Interviewer: The target is a phage-related protein from [Eubacterium] siraeum, possibly just one domain: MAKNLIWVKGVLLPPPDIDGYNATRCKTWEPNTGRNAAGTTVGSILCWKYKIELKWSFLTEAQVKSLRNLFENKPDYFAVKFDYDGEYKEITAYSTDLTATGKLYAGSGYYYKSVSINLIER

The starting design is an 89-residue minibinder: DNRLFSKKLKEPKVKTEKGIEELDVILVVGEDDGKLKLLVIFFPPDDDFEVTEYIVDYVTEEQVEELLDAILNGDNEKLIKLIQELINQ

The two are predicted to dock like this:
């Protein structure tokens, strides 16, 4: 069973596609890498930030509306709880634009074929 | 209807009444009233408005594990075979 559960503003999101959950811990390097007396280039890591990439295939109109309410309203920075290597982490993040495409009719209603968003730690 | 996971397959080979076609397939595994269900959507190559939808009301945990194994191994041929067996049960 999928273990990639994620909460935004305390709300559990629909589970993403099996291969649609990518959490990365990104390095930010010191911009002015120095040299020591031996001429060796030396750099250090300033900080680490999480980036979470989310993709869903086939979400209902209601599910997309709920995602829009979370991501397209204030506050611009919000709490995210997510799974990173089997441990739940809590960060403050912002999002990219929510992309929902391929609207279609299937069975009892309208759906979106593809939905995606990225969350980036503040 | 509680969604558990989903997978999109880009134009796998699917045996249809017209022969073998390459068309997008989406599968969604969910839970309703404590029972596992499978939703499969076949996308015709030239029509984005009406798709062929199948609902399998009962799938076992073992069947779901077989689907997951095929997904994780990237074995789309096995995955399509498993999906079509479940649709026809």
């Amino acid at each position: 069973m999928a273990k990639n559960l994620i909460w935004v503003k305390g709300v559990l999101l629909p589970p993403p596609d099996i291969d649609g959950y990518n959490a990365t811990r990104c390095k930010t390097w010191e911009p002015n890498t120095g040299r020591n007396a031996a001429g060796t280039t030396v750099g250090s890591i300033l900080c680490w930030k999480y980036k979470i990439e989310l993709k869903w295939s086939f979400l209902t109109e209601a599910q997309v509306k709920s995602l829009r309410n979370l991501f397209e309203n204030k506050p611009d920075y919000f709490a995210v709880k997510f799974d990173y290597d089997g441990e739940y982490k809590e960060i403050t993040a912002y999002s990219t634009d929510l992309t929902a495409t391929g609207k279609l009719y299937a069975g009892s209603g309208y759906y979106y074929k593809s939905v995606s968003i990225n969350l980036i730690e503040r | 209807d509680n969604r558990l996971f989903s997978k999109k397959l880009k134009e796998p080979k699917v045996k249809t009444e017209k022969g073998i076609e390459e068309l997008d397939v989406i599968l969604v595994v969910g839970e309703d009233d404590g029972k596992l269900k499978l939703l499969v959507i076949f996308f015709p190559p030239d029509d984005d408005f009406e798709v062929t939808e199948y609902i399998v009301d009962y799938v076992t945990e073992e069947q779901v594990e077989e689907l997951l194994d095929a997904i994780l191994n990237g074995d789309n041929e096995k995955l399509i075979k498993l999906i079509q067996e479940l649709i026809n049960q």

Where is the site?

Designer: It spans target strand residues Ser57 to Leu59, Leu104 to Ala106, Tyr111 and Lys113, loop residues Pro15, Asp17 to Asp19, Gly107 and Ser108, and helical Gln63. The starting binder, our first baseline, has no reliable placement. All structures and binding effects here are computed estimates, unconfirmed by experiment.

Interviewer: What happens with the binder replacements leucine 39 to tyrosine, phenylalanine 43 to histidine and glutamate 53 to arginine?

Designer: By the model, binding becomes less likely. These changes make the fourth strand more polar and reverse a charge on the fifth, but neither version docks convincingly, so contacts offer no explanation.

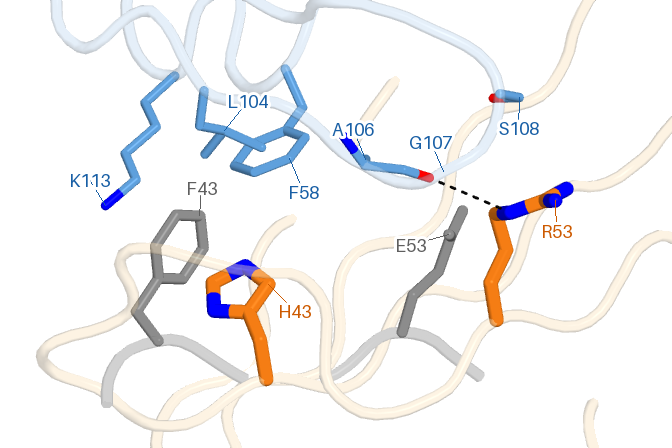
Binder Arg53 and His43 near target Phe58, Ser108 and Lys113, with old side chains gray, new ones orange and target residues blue. In every panel, a dashed line is a polar contact in that particular model; only those that persist from model to model count as bonds in the text.

Interviewer: And arginine 3 to tryptophan, isoleucine 41 to valine and glutamate 53 to tryptophan?

Designer: That variant is less likely to bind, the model says. Two charged strand residues turn aromatic and another residue shrinks, with still no dependable interface to interpret. The baseline stays.

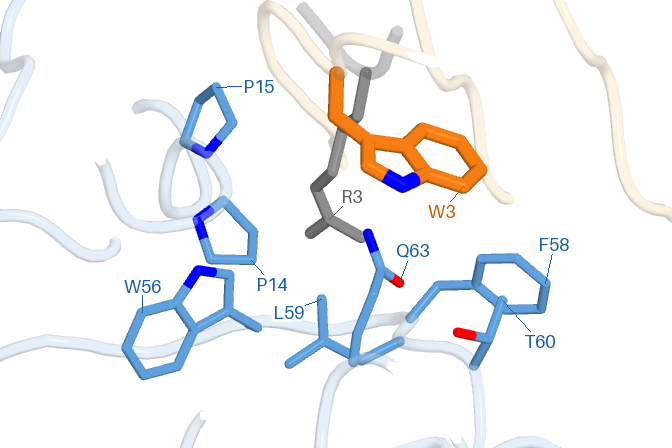
Binder arginine 3 to tryptophan, with target Pro15, Trp56 and Phe58.

Interviewer: What about leucine 4 to glutamate, lysine 7 to leucine and aspartate 24 to glutamate?

Designer: The predicted chance of binding falls. The first strand becomes more negative and an acid on the third lengthens, but the placement remains too uncertain to say why that hurts.

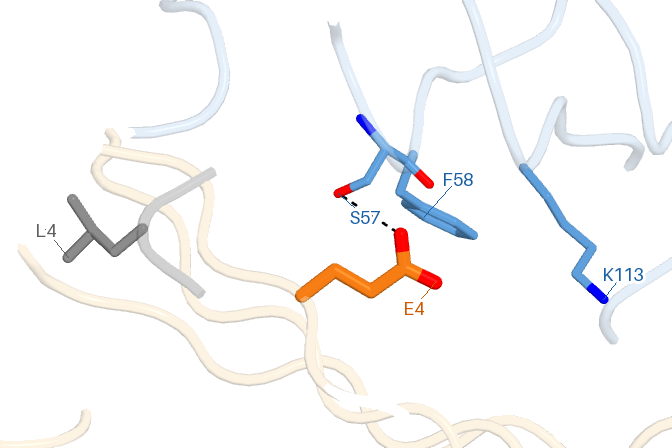
Binder leucine 4 to glutamate near target Ser57, Phe58 and Lys113, with the old binder overlaid on the new pose.

Interviewer: How do aspartate 1 to serine and phenylalanine 5 to tryptophan fare?

Designer: This design is more likely to bind, by the model, and becomes the baseline. A credible pose appears, with the binder's Trp5, on the first strand, against target Ile18. A broader ring plausibly covers that hydrophobic side chain better. The terminal Ser1 makes no lasting contact, though removing a negative charge could also matter.

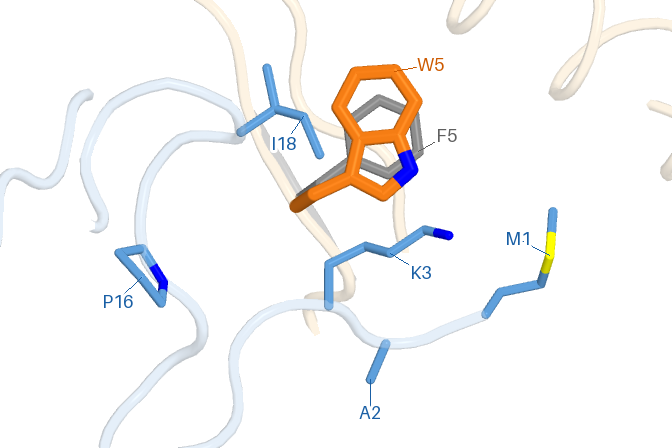
Binder phenylalanine 5 to tryptophan, with target Pro16 and Ile18.

Interviewer: What comes of tryptophan 5 to tyrosine with isoleucine 41 to glutamate?

Designer: The model rates binding far less likely. In the baseline, Trp5 meets target Ile18 and Ile41 meets target Phe58; the variant has no trustworthy pose. A smaller ring may cover less, and a charge beside Phe58 could be costly to bury, but the effects aren't separable.

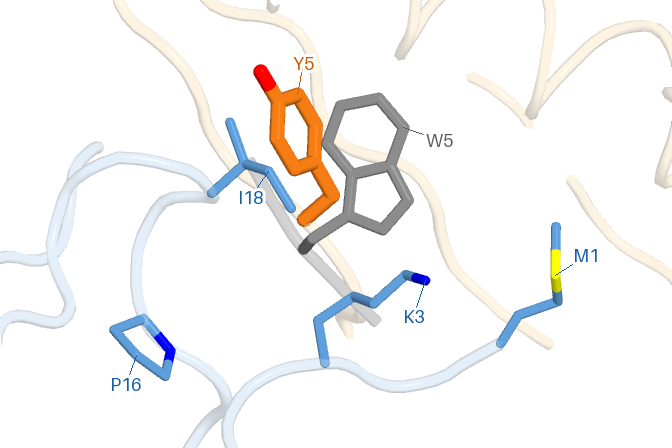
Binder tryptophan 5 to tyrosine near target Pro16 and Ile18, overlaid on the baseline pose.

Interviewer: And arginine 3 to glutamine with tryptophan 5 to phenylalanine?

Designer: Much less likely to bind, by the model. The binder's Arg3 rests on target Pro15, hydrogen bonds to the backbone of Pro15, Ser57 and Phe58, and pairs with Asp17. Glutamine is shorter and uncharged, while phenylalanine offers target Ile18 less surface. Either could explain why the docking becomes unreliable.

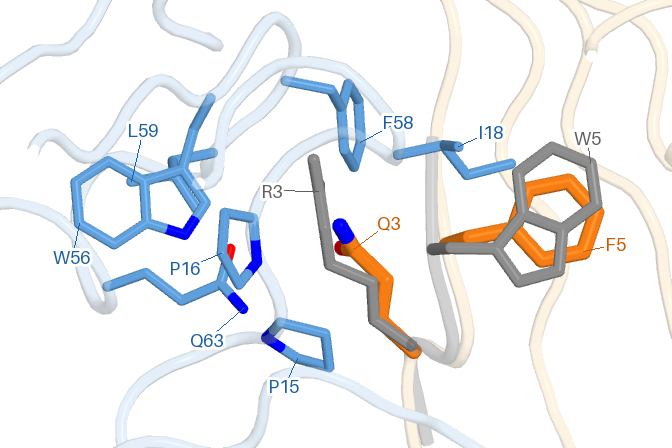
Binder arginine 3 to glutamine and tryptophan 5 to phenylalanine, with target Pro15, Ile18 and Phe58.

Interviewer: What does a round of lysine 7 to proline and leucine 39 to glutamine give?

Designer: A design far less likely to bind, in the prediction, and without a settled pose. Baseline Lys7 lies along target Ile18 and Asp19, forming a salt bridge with the latter, and Leu39 touches target Phe58. Proline removes the charge and may distort the strand; glutamine makes a hydrophobic contact polar.

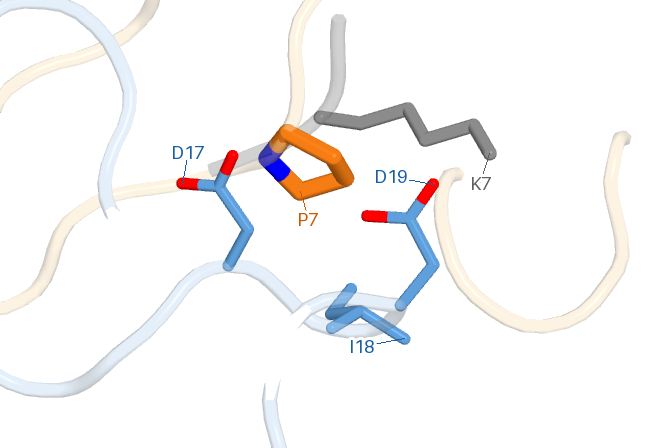
Binder lysine 7 to proline, with target Asp17, Ile18 and Asp19.

Interviewer: How about arginine 3 to leucine and aspartate 24 to asparagine?

Designer: Binding is less likely, by the model, so the baseline holds. A pose survives, and Leu3 still touches target Pro15, but arginine's hydrogen bonds and salt bridge are gone. Neutral Asn24 loses aspartate's salt bridge to target Lys113. Elsewhere, binder Lys8 leaves the like-charged Lys113 and takes over from Ile26 against target Ser57, while binder Glu53 gains hydrogen bonds to target Ser108. Apparently these don't compensate.

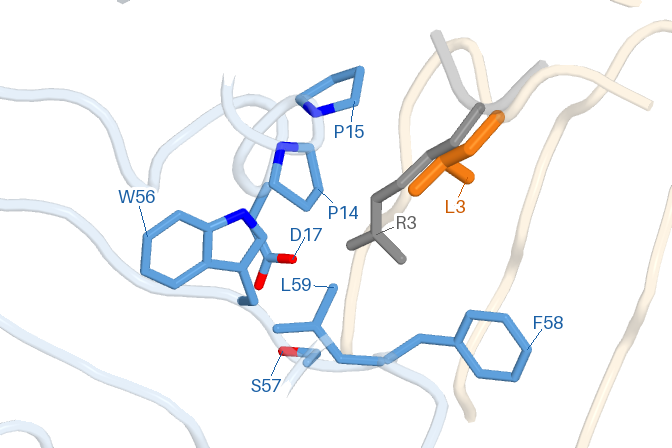
Binder arginine 3 to leucine, with target Pro15, Asp17, Ser57 and Phe58.

Interviewer: And leucine 4 to phenylalanine with leucine 68 to valine?

Designer: The modelled likelihood of binding drops sharply. Baseline Leu4 contacts target Met1 and Ala2, and Leu68 reaches from the binder's helix to target Ile18. The ring may crowd its neighbors, or valine may fall short; no clear pose remains to tell us.

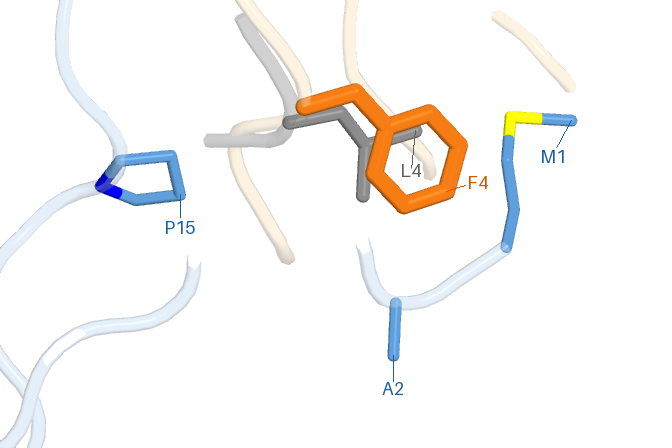
Binder leucine 4 to phenylalanine, with target Met1, Ala2 and Pro15.

Interviewer: What follows from isoleucine 26 to histidine and leucine 68 to arginine?

Designer: The model finds this far less likely to bind and cannot place it firmly. Ile26, on the third strand, sits against target Ser57 and Phe58, and Leu68 against target Ile18. Polar or charged groups probably suit those largely hydrophobic surfaces poorly.

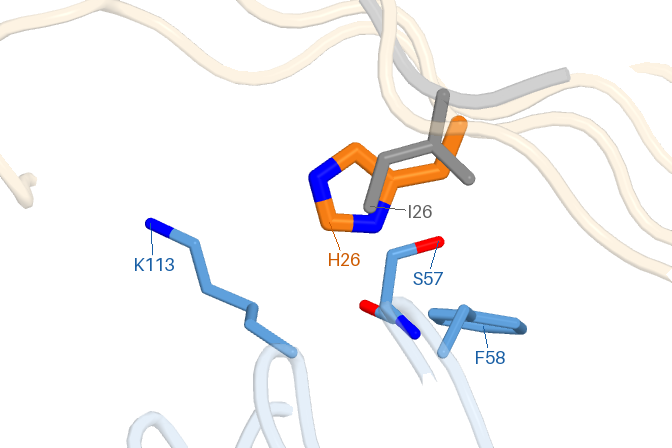
Binder isoleucine 26 to histidine, with target Ser57, Phe58 and Lys113.

Interviewer: What of arginine 3 to alanine, lysine 8 to proline and phenylalanine 49 to tyrosine?

Designer: Predicted binding is much less likely, and the pose dissolves. Alanine cannot supply Arg3's polar bonds. Proline removes Lys8's charge near target Lys113, but may disrupt the strand. Phe49, in a binder loop, bonds backbone to backbone with target Tyr105, which tyrosine could in principle also do.

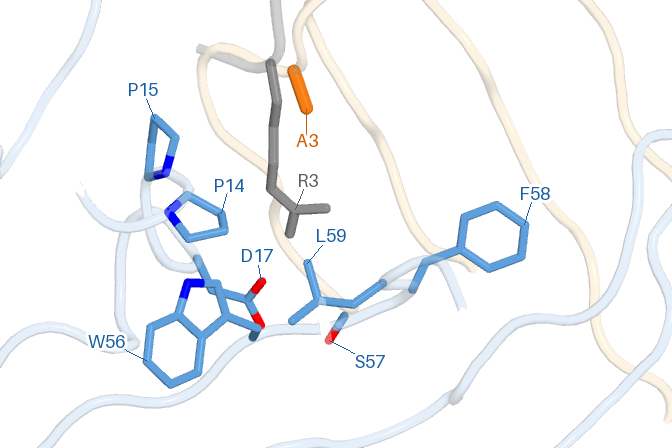
Binder arginine 3 to alanine near target Pro15, Asp17 and Phe58, overlaid on the baseline pose.

Interviewer: And serine 6 to valine, phenylalanine 43 to alanine and glutamate 50 to leucine?

Designer: Together they make binding less likely, by the model, and the placement uncertain. Baseline Ser6 hydrogen bonds to target Asp17 and pairs its backbone with Ile18. Phe43 leans on target Leu104 and Lys113, while Glu50 only grazes target Tyr105. Losing a hydroxyl or that large ring could be responsible.

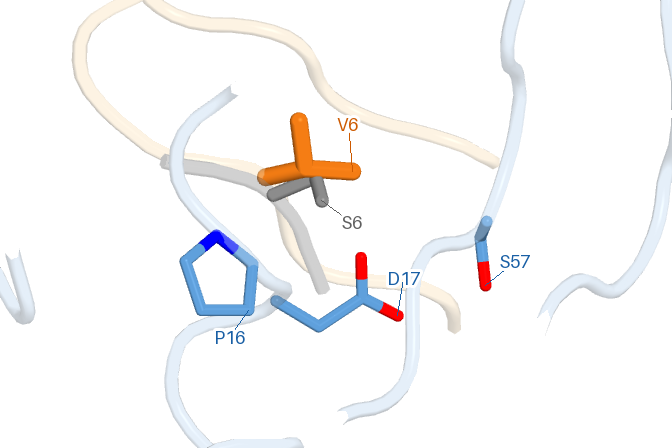
Binder serine 6 to valine, with target Pro16, Asp17 and Ser57.

Interviewer: What happens with serine 6 to threonine, isoleucine 41 to phenylalanine and phenylalanine 43 to tyrosine?

Designer: By the model, this is far more likely to bind, and all three carry into the new baseline. Thr6 keeps the backbone pairing with target Ile18 and rests against Asp17 instead of hydrogen bonding to it. Phe41 extends isoleucine's contact with target Phe58 to Ala106 and Tyr111. Tyr43 keeps target Lys113 and trades Leu104 for Phe58.

Binder Val51 also reaches Phe58, and Glu53 gains hydrogen bonds to target Ser108. Meanwhile Arg3 loses its bonds to target Pro15 and Asp17, and Lys7 leaves Ile18. Fuller packing around Phe58 is a plausible explanation, though no single replacement can take the credit.

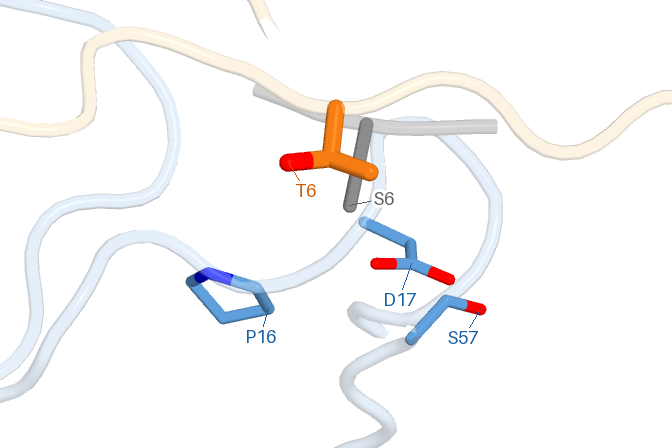
Binder serine 6 to threonine, with target Pro16, Asp17 and Ser57.

Interviewer: How do arginine 3 to lysine, isoleucine 26 to valine and glutamate 53 to arginine do?

Designer: They leave the design far less likely to bind, the model predicts, with no secure pose. Lysine keeps the charge but may not reproduce Arg3's bonds to the backbone of target Ser57 and Phe58, and valine offers those residues less bulk. Glu53 hydrogen bonds to the backbone of target Gly107 and Ser108 and to the serine's side chain; arginine cannot accept hydrogen bonds as a carboxylate does.

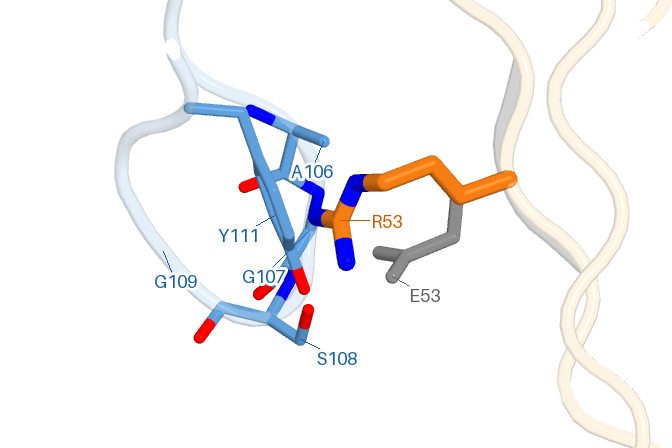
Binder glutamate 53 to arginine near target Ala106, Gly107 and Ser108, overlaid on the baseline pose.

Interviewer: And leucine 4 to phenylalanine with glutamate 53 to aspartate?

Designer: The computed prospect of binding falls steeply, and the docking turns doubtful. Aspartate keeps the charge but may be too short to reach the target's Gly107 and Ser108. Leu4 only brushes target Pro15, yet phenylalanine there featured in an earlier setback, so either replacement could matter.

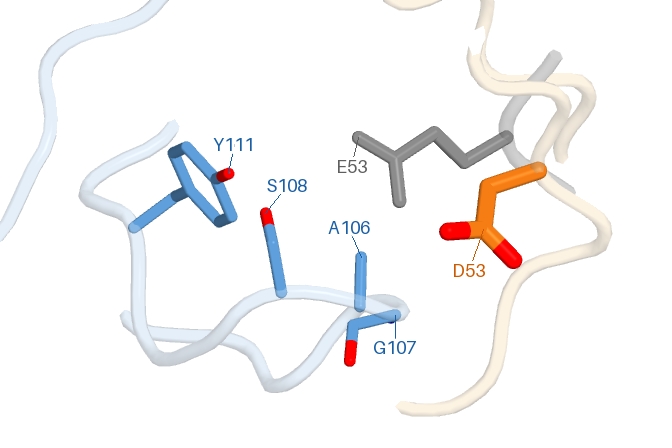
Binder glutamate 53 to aspartate, with target Ala106, Gly107 and Ser108.

Interviewer: What about leucine 4 to proline and leucine 68 to methionine?

Designer: That pair is much less likely to bind, by the model, and lacks a convincing pose. The leucines make only glancing contact with target Pro15 and Ile18, respectively, so contacts explain little. Proline may disturb the strand carrying Arg3 and Trp5.

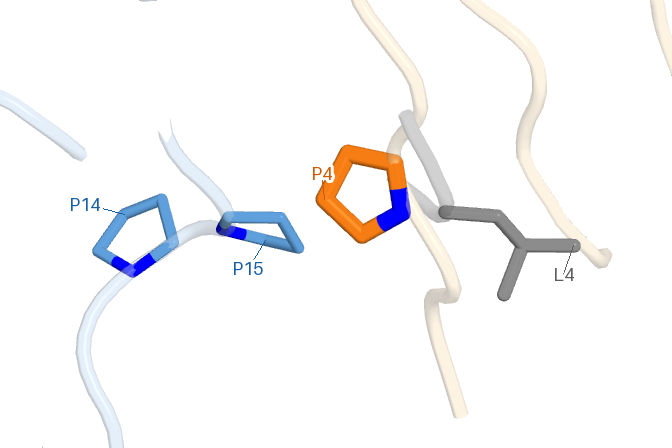
Binder leucine 4 to proline near target Pro14 and Pro15, overlaid on the baseline pose.

Interviewer: Which design comes out best overall?

Designer: The one carrying Ser1, Trp5, Thr6, Phe41 and Tyr43: SNRLWTKKLKEPKVKTEKGIEELDVILVVGEDDGKLKLLVFFYPPDDDFEVTEYIVDYVTEEQVEELLDAILNGDNEKLIKLIQELINQ

The model places it confidently and rates it far more likely to bind than the start.

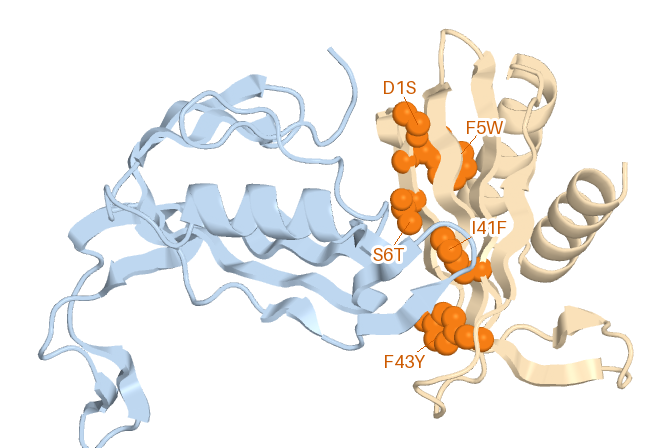
The final complex, target pale blue and binder pale orange, with side chains differing from the start as orange spheres.

Interviewer: So what does this target want from a binder?

Designer: The predictions favor hydrophobic cover for two target residues. Ile18 takes the binder's Trp5 and helical Ile71. Phe58 takes aromatic rings at binder positions 41 and 43, supported by aliphatic Ile26 and Val51.

Around these they favor well-placed polar groups: binder Arg3 bonding to the backbone of target Ser57 and Phe58, Thr6 pairing its backbone with Ile18, Lys7 opposite Asp19, and Glu53 reaching Gly107 and Ser108.

They disfavor proline in the first strand, polar substitutes for the aliphatic contacts, smaller rings at position 5, and replacing Arg3 or Glu53, even with the same charge. Since every round combines replacements, each of these preferences remains an inference.